# Fitting a minibinder to the SET domain of *Dicentrarchus labrax*

The target is a SET domain-containing protein from the sea bass *Dicentrarchus labrax*; SET domains are best known for methylating lysines. The chosen site poses a mixed chemical problem. Greasy side chains on its strands want to be buried, arginines on a neighbouring helix want negative partners, and prolines, a valine and a tryptophan offer nonpolar surface in between. A 65-residue minibinder has to answer all of these at once.

Each structure here is a model, and each effect on binding is a computed judgement, taken from how a structure prediction model rated the interface; nothing has been measured in the lab.

Target sequence: MPPRVSPLKDALQHLHSKTDKTSKLEVKYINAVKGRGIFALSSFSKGDFVLEYRGDMIDNAESQRRRRIYHPSCVAFMFSFKWRGRTWCIDASQEDGSFGRLVNDEHIRPNCRMKRIDVDRKPHLCLFALNDIQHGEEITYDYGGEDCPWRMQMTMNAADVIIPVDSSHPADLLETRMDETAQDTNQQ

Starting binder: MDIWDRLSPRQRDAVLRILERLEEEYGGELSNPGGALRRLARDEELFDRFIRRYGPDDPAFADYQ

Co-folded model of the target and the binder:
């Protein structure tokens, strides 16, 4: 049996070769709303490296210039991140055959997490499994940042089965009752 | 076809300004506001809620209903 490769070592091999796991992942059309997605052809274990989000790394000023030129269908491939106290972007709007740009957003139960991995003093955005992933599951991660208002807006609109949180003017309503408060801390 | 294609250039610019401000104020370590923009462009109900919440004072949307 070949020795098991650690998640980090596995990631480094793919980062250096600029390759995807074409024997473990496939591109599939889902529907008109989501377009394409990435699906598991074999299992992944929790913590495994899945893929890199490859694209053109640009600074924030250039990303803002491109957003004014691009159609929203292209802007959707621009992923921002903080690195060394500045905002940067990976622009994956050009189809390059890589899989990362095709992974869809999932806010409620994603099976992967995007992480920044610094290799040779360069940042890379990589997906790692949050839990075991079975054959046939769609690879997903949460696109949003912390406390993003557009995330809450979209969740409330997309989640008719989830009670929307009203804008909470009284910050006190999120009090968990430890006193008697029947305080409506779950107003959030 | 979608809402974005029906917006004026002034309205498009306003949407982008609003998203930039929200990203600056609320963005975390990693974010894809372009994914939000794509969804806004494709979902009129979501777009309406977005504008009513974040854009009601922008001149580009002064008469927006």
């Amino acid at each position: 049996m070949p020795p098991r490769v650690s998640p980090l070592k596995d990631a480094l091999q793919h980062l250096h070769s600029k390759t995807d796991k074409t024997s473990k992942l496939e591109v599939k059309y889902i529907n008109a709303v989501k377009g394409r997605g990435i699906f598991a052809l074999s299992s992944f274990s929790k913590g495994d490296f899945v893929l890199e989000y490859r694209g053109d790394m640009i600074d924030n000023a250039e990303s803002q210039r491109r957003r004014r030129i691009y159609h929203p269908s292209c802007v959707a491939f621009m992923f921002s991140f903080k690195w060394r106290g500045r905002t940067w972007c990976i622009d994956a709007s050009q189809e390059d055959g890589s899989f990362g740009r095709l992974v869809n957003d999932e806010h409620i139960r994603p099976n992967c997490r995007m992480k920044r991995i610094d290799v040779d003093r360069k940042p890379h955005l990589c997906l790692f499994a949050l839990n075991d992933i079975q054959h046939g599951e769609e690879i997903t991660y949460d696109y949003g940042g912390e406390d993003c208002p557009w995330r809450m807006q979209m969740t409330m609109n997309a989640a008719d089965v989830i009670i929307p949180v009203d804008s909470s003017h009284p910050a006190d309503l999120l009090e968990t009752r430890m006193d008697e408060t029947a305080q409506d801390t779950n107003q959030q | 076809m979608d809402i974005w294609d029906r917006l004026s250039p002034r309205q498009r610019d306003a949407v982008l300004r609003i998203l930039e401000r929200l990203e600056e104020e609320y963005g975390g370590e990693l974010s894809n506001p372009g994914g939000a923009l794509r969804r806004l462009a494709r979902d009129e109900e979501l777009f309406d809620r977005f504008i009513r919440r974040y854009g009601p004072d922008d001149p580009a949307f002064a008469d927006y209903q």

In the starting model, binder helix 1 faces the target's arginines: D13 pairs with R68 and E23 with R67. The loop after it carries L30 into a pocket formed by target F79, F81, M114 and L125, while E29, S31 and N32 form backbone hydrogen bonds with the target. Helix 2 lays L37 on target P72 and V75, and P33 and A36 on target W150. Helix 3 adds L46 against target M154.

## Step 1: R49A

The first swap trims a long, charged side chain on binder helix 3 to a methyl group. It makes essentially no difference to predicted binding, so the starting design stays the best design so far. R49 meets target Q153 only through its own backbone. That contact goes as the binder settles slightly differently, and A49 gains nothing lasting. The arginine side chain probably contributes little here.

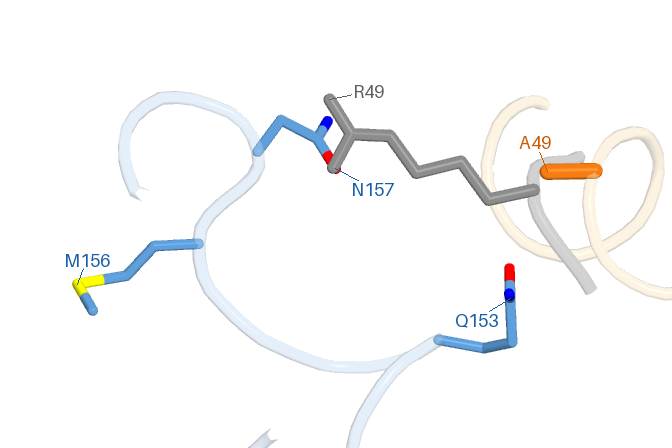
Close-up of R49A with target residues Q153, M156 and N157; the old side chain is gray, the new one orange and the target's residues blue. In every panel, a dashed line is a polar contact in that particular model; the text follows the consensus of the predictions, so the two can differ.

## Step 2: L30N

This swap puts a polar amide in the loop position that fills the greasy pocket. L30N is a poorer predicted binder and is dropped. L30 touches target F79, F81, M114 and L125, all nonpolar. With N30 the model no longer commits to one placement, so no new contacts can be read. A likely reason is that asparagine gives these side chains no nonpolar surface to match their own.

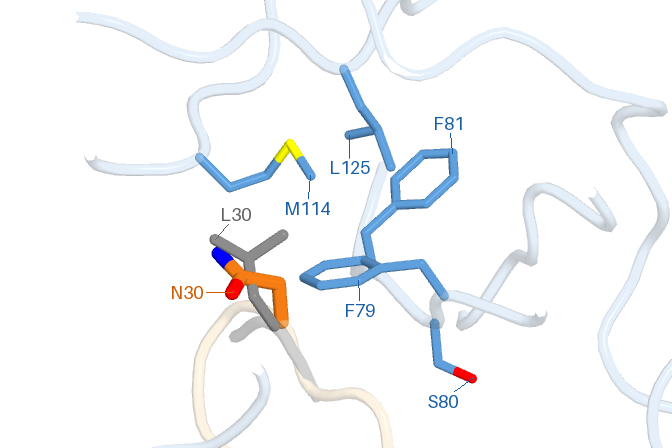
Close-up of L30N with target residues F79, S80, F81, M114 and L125.

## Step 3: E23H

Here a negative residue on helix 1 becomes histidine. The swap is predicted to diminish binding, and E23 stays. E23 forms a salt bridge with target R67 and a hydrogen bond to target S80. The model with H23 is too uncertain to show what replaces them. Histidine has no negative charge to offer an arginine, which may well account for the loss.

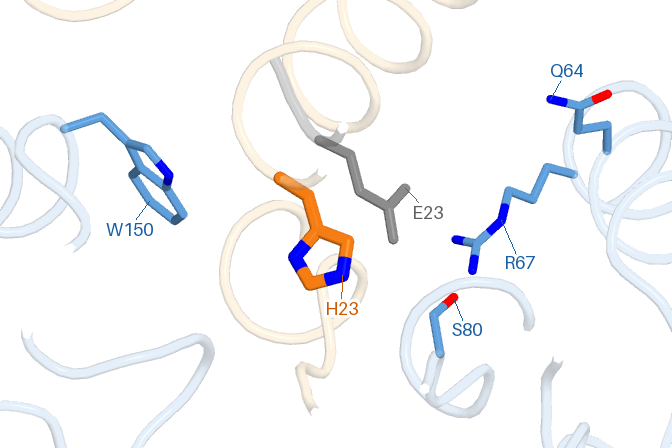
Close-up of E23H with target residues Q64, R67, S80 and W150.

## Step 4: L37E

Helix 2 now gets a charge in place of a leucine. L37E is expected to be a much weaker binder, and it is not kept. L37 rests on target P72 and V75, two nonpolar residues. The prediction for E37 is not firm enough to describe its surroundings. Setting a charged group against a nonpolar surface is the probable problem.

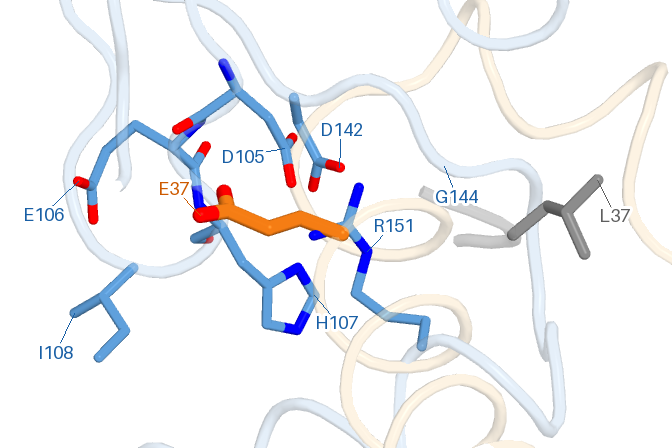
Close-up of L37E, the variant laid onto the earlier design's pose, with target residues D105, E106, H107, I108, D142, G144 and R151.

## Step 5: L30F

Back in the greasy pocket, the leucine is exchanged for an aromatic ring. L30F is a better predicted binder and becomes the best design so far. F30 keeps all four of the leucine's partners, target F79, F81, M114 and L125, and also reaches K115 and R116. A36 loses its contact with target M154, evidently a tolerable price. The larger nonpolar ring probably covers more of the pocket.

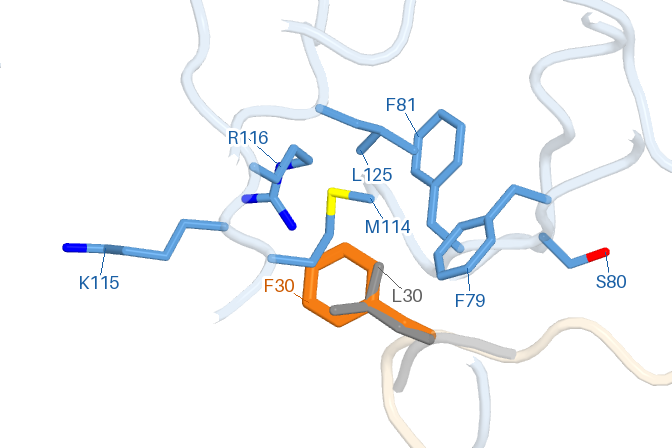
Close-up of L30F with target residues F79, S80, F81, M114, K115, R116 and L125.

## Step 6: E29W

Next door in the same loop, glutamate gives way to tryptophan. The result is a large predicted loss, and the F30 design carries on unchanged. In that design E29 forms a salt bridge with target R116 as well as a backbone-to-backbone hydrogen bond with target K82. With W29 the model cannot place the binder reliably. Tryptophan is bulky and carries no charge to pair with R116, so either trait could be at fault.

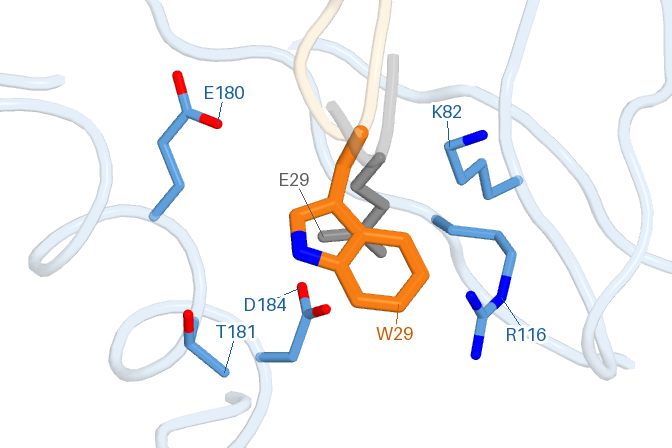
Close-up of E29W with target residues K82, R116, E180, T181 and D184.

## Step 7: L37I

Helix 2 is tried again, this time with a side chain of the same atoms arranged differently. L37I is expected to be a weaker binder, and L37 remains. I37 still touches target P72 but loses V75. Nearby, R38 lets go of target A76 and A41 of P72, while Y54 trades target P149 for W150. Since size and greasiness are nearly unchanged, the shape of the side chain seems to matter.

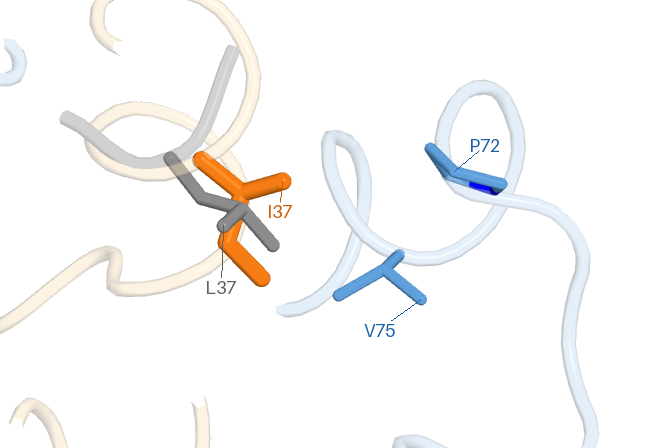
Close-up of L37I, the old binder laid onto the new pose, with target residues P72 and V75.

## Step 8: L37V

Valine, one carbon smaller than leucine, is the next candidate at this position. It too is a poorer predicted binder and is set aside. The binder moves, and V37 holds neither target P72 nor V75. Contacts from E20 to target Q64, E23 to R67 and A41 to P72 disappear as well, with only a Y54 contact to W150 gained. The shorter side chain probably falls short of the surface that leucine covers.

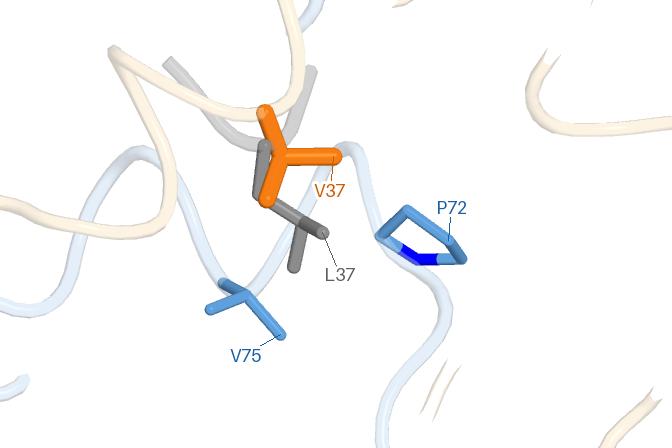
Close-up of L37V with target residues P72 and V75.

## Step 9: E29L

The loop glutamate is now replaced by a nonpolar residue of moderate size. E29L is predicted to diminish binding, so E29 stays. L29 keeps the backbone hydrogen bond with target K82 and lies against that lysine's side chain, but the salt bridge with target R116 is gone and the binder sits differently. Losing the negative charge is the simplest explanation.

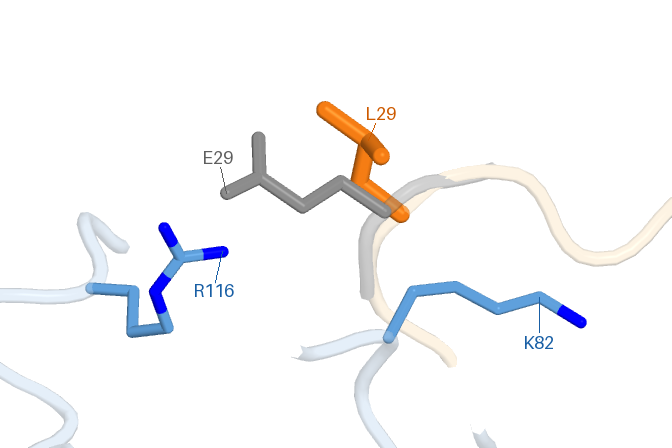
Close-up of E29L with target residues K82 and R116.

## Step 10: E20D

On helix 1, a glutamate is shortened by one carbon with its charge intact. E20D is a poorer predicted binder and goes no further. E20 leans on target Q64; D20 gives that up and forms a salt bridge with target R67, while the whole binder shifts. A new ion pair would normally look helpful, so the contacts do not fully explain the loss, though the shorter reach may play a part.

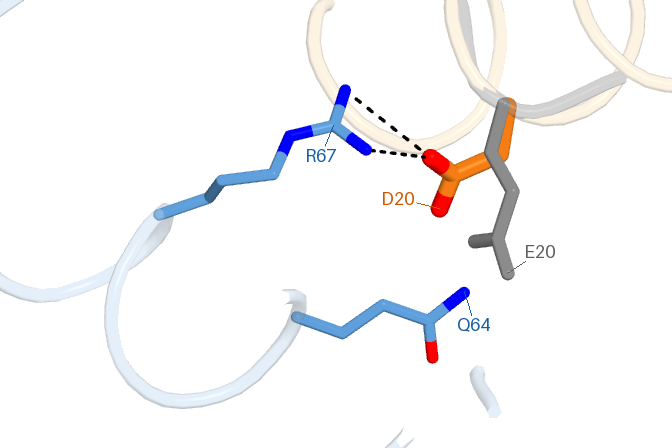
Close-up of E20D, the old binder laid onto the new pose, with target residues Q64 and R67.

## Step 11: L16K

A nonpolar residue on helix 1 becomes a positive one, beside the target's arginines. A predicted loss follows, and L16 is retained. L16 lies across target R67 and R68. K16 stays against R67 and its side chain hydrogen-bonds to the backbone of R67, R68 and Y70, yet the salt bridge between D13 and R68 disappears. Adding positive charge to an already positive patch is a plausible cause.

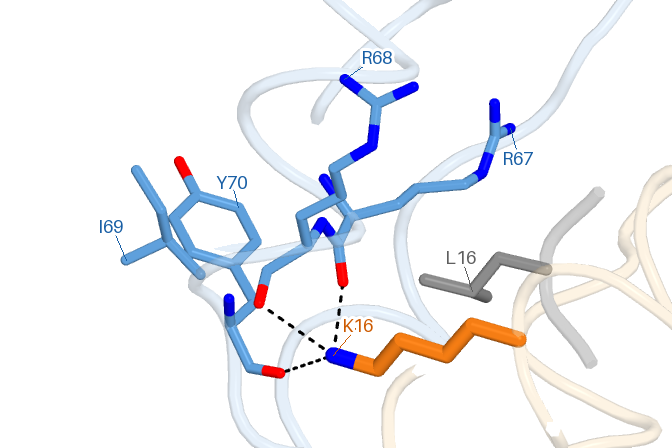
Close-up of L16K with target residues R67, R68, I69 and Y70.

## Step 12: L37T

Position 37 is now given threonine, close to valine in size but carrying a hydroxyl. L37T is expected to bind far more weakly, and leucine holds its place. The model gives no dependable view of T37, so the fate of the contacts with target P72 and V75 is unknown. The polar group is a likely culprit, since valine costs less in the predictions.

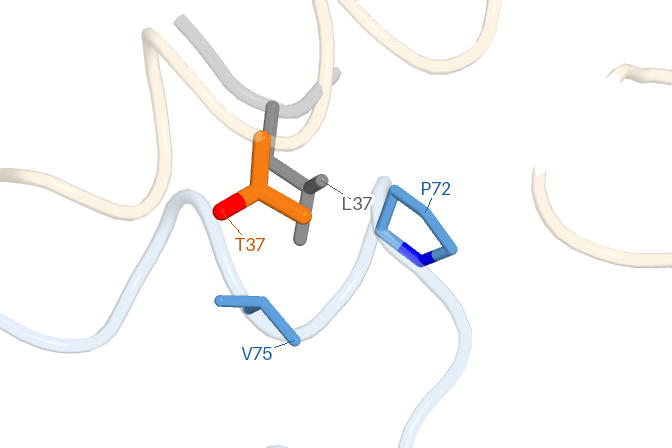
Close-up of L37T with target residues P72 and V75.

## Step 13: R39Y

An arginine on helix 2 is swapped for tyrosine. R39Y is a poorer predicted binder, and the arginine stays. R39 touches target M154 and the acidic D184. Y39 keeps M154 and hydrogen-bonds to target D105, but loses D184 as the binder shifts. One possible reason is that tyrosine has no positive charge to set near the acidic residues here.

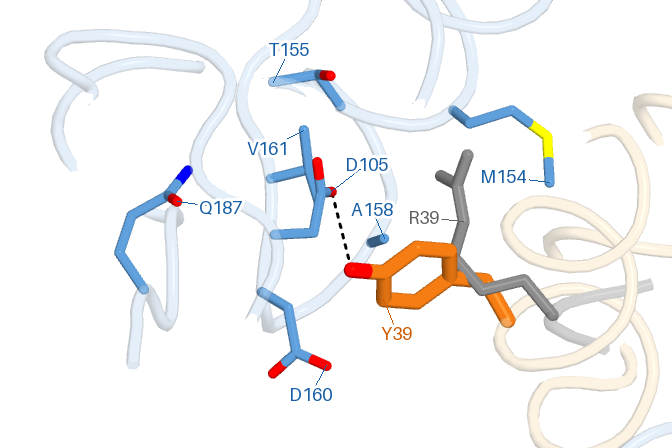
Close-up of R39Y with target residues D105, M154, T155, A158, D160, V161 and Q187.

## Step 14: P33I

At the start of helix 2, proline becomes isoleucine. P33I is predicted to boost binding by a wide margin and is the best design so far. P33 touches only target W150; I33 keeps it and adds R67. The binder also resettles, with E20 now in a salt bridge with R67, while R38 loses target A76 and Y54 loses P149. The larger nonpolar side chain probably helps, though the shift makes its own share hard to judge.

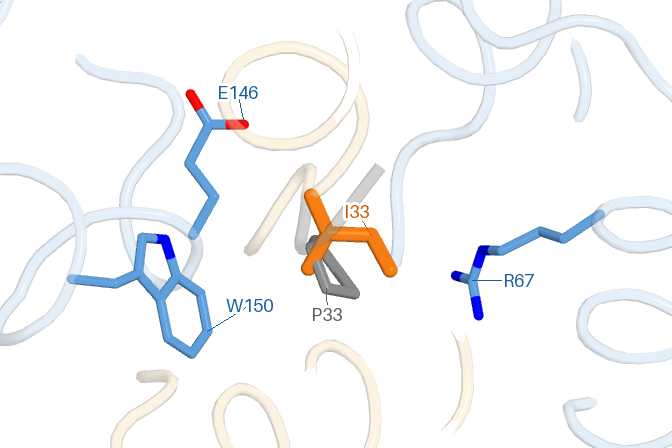
Close-up of P33I with target residues R67, E146 and W150.

## Step 15: M1E

The first residue of the chain changes from nonpolar to negative. Predicted binding is about level, so M1 and the rest of the best design so far are kept. Neither M1 nor E1 has a lasting contact with the target. The binder moves a little and E23 loses its touch on target W150, without much consequence for the prediction.

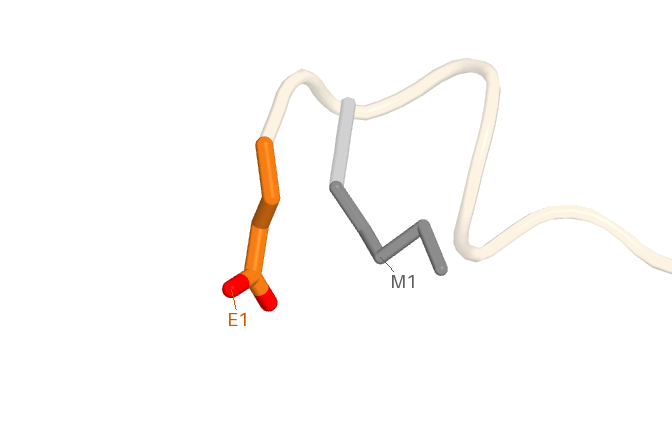
Close-up of M1E; no target residue is close enough to be drawn.

## Step 16: D43E

In the loop after helix 2, aspartate gains one carbon. D43E is expected to be a weaker binder and is not adopted. D43 has no lasting target contact, and E43 only grazes target M156. The damage shows elsewhere: F30 loses target L125, N32 its hydrogen bond to the backbone of A76, and I33 its hold on W150. Why so small a swap should disturb them is not clear from the contacts.

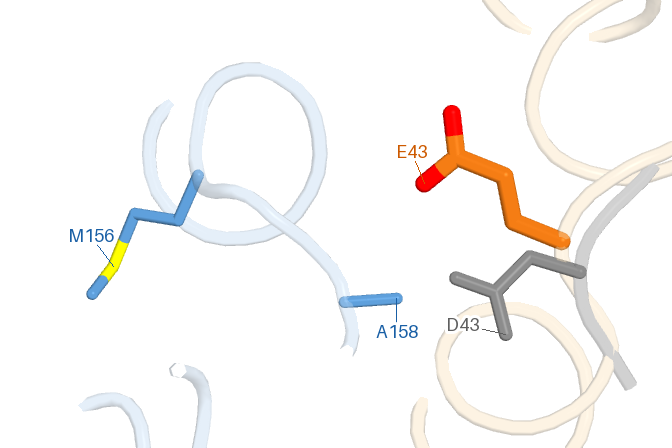
Close-up of D43E, the old binder laid onto the new pose, with target residues M156 and A158.

## Step 17: R38L

Next to L37, a charged arginine is replaced by leucine. R38L is a better predicted binder and takes over as the best design so far. The R38 side chain hydrogen-bonds to the backbone of target V33. L38 gives that up and lies on target P72 and S73 instead. Nonpolar contact with the proline probably suits this spot better than a lone polar bond.

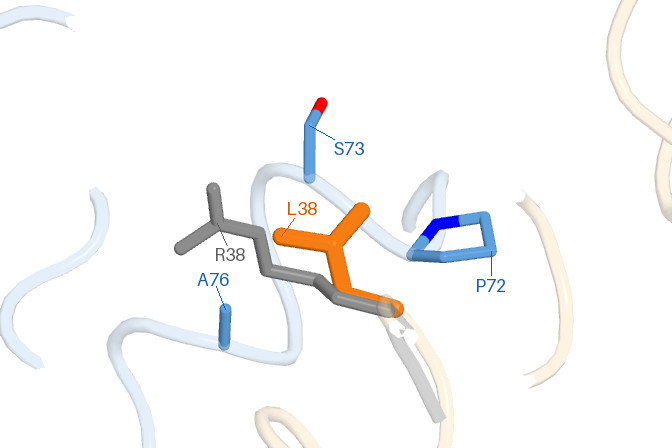
Close-up of R38L, the old binder laid onto the new pose, with target residues P72, S73 and A76.

## Step 18: G34A

The last swap adds a single methyl group to a glycine on helix 2. It brings a large predicted loss, and G34 stays. G34 lies close to target P72, V75 and A76, with only light contact. A34 presses on V75 and the binder shifts: Y26, I33 and A36 find new neighbours in target D147, G145 and Y143, but D13 loses its salt bridge with R68, and L16 loses both R67 and R68. There may simply be no room for a side chain here.

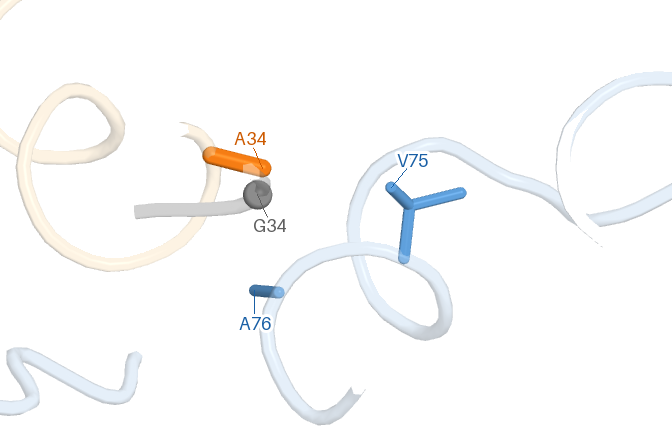
Close-up of G34A with target residues V75 and A76.

## The overall best and what this target wants

The overall best is the design from step 17, which carries L30F, P33I and R38L and is a far better predicted binder than the start.

Final binder: MDIWDRLSPRQRDAVLRILERLEEEYGGEFSNIGGALLRLARDEELFDRFIRRYGPDDPAFADYQ

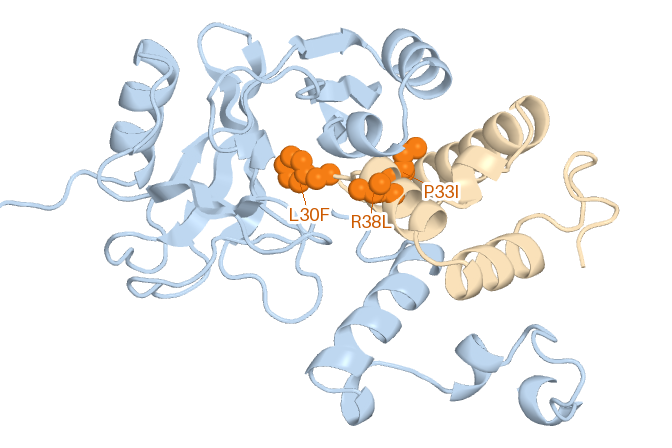
The whole final complex, target pale blue and binder pale orange, with the side chains that differ from the start as orange spheres.

The predictions favor a binder that matches each part of this site in kind. Position 30 carries the loop's nonpolar contact and wants a large greasy side chain: phenylalanine does better than leucine, and asparagine does worse. Position 37 wants leucine itself over target P72 and V75. Isoleucine and valine lose ground, and threonine and glutamate lose far more, so polar groups are best avoided there. Position 38 favors leucine over arginine, and position 33 isoleucine over proline, although the binder's shift clouds the reason for that second gain.

Around the target's arginines, negative charge is worth keeping. E29 faces R116, and both uncharged replacements do worse. E23 is preferred to histidine, and E20 to the shorter aspartate, so length may count as well as charge. L16 should stay nonpolar, as a lysine beside R67 and R68 is predicted to hurt. R39 is preferred to tyrosine near target M154.

Position 34 favors glycine, and even one extra methyl is predicted to be costly. D43 is best left alone, for reasons the contacts do not reveal. Positions 1 and 49 look tolerant of the one swap tried at each, which makes them freer places to vary.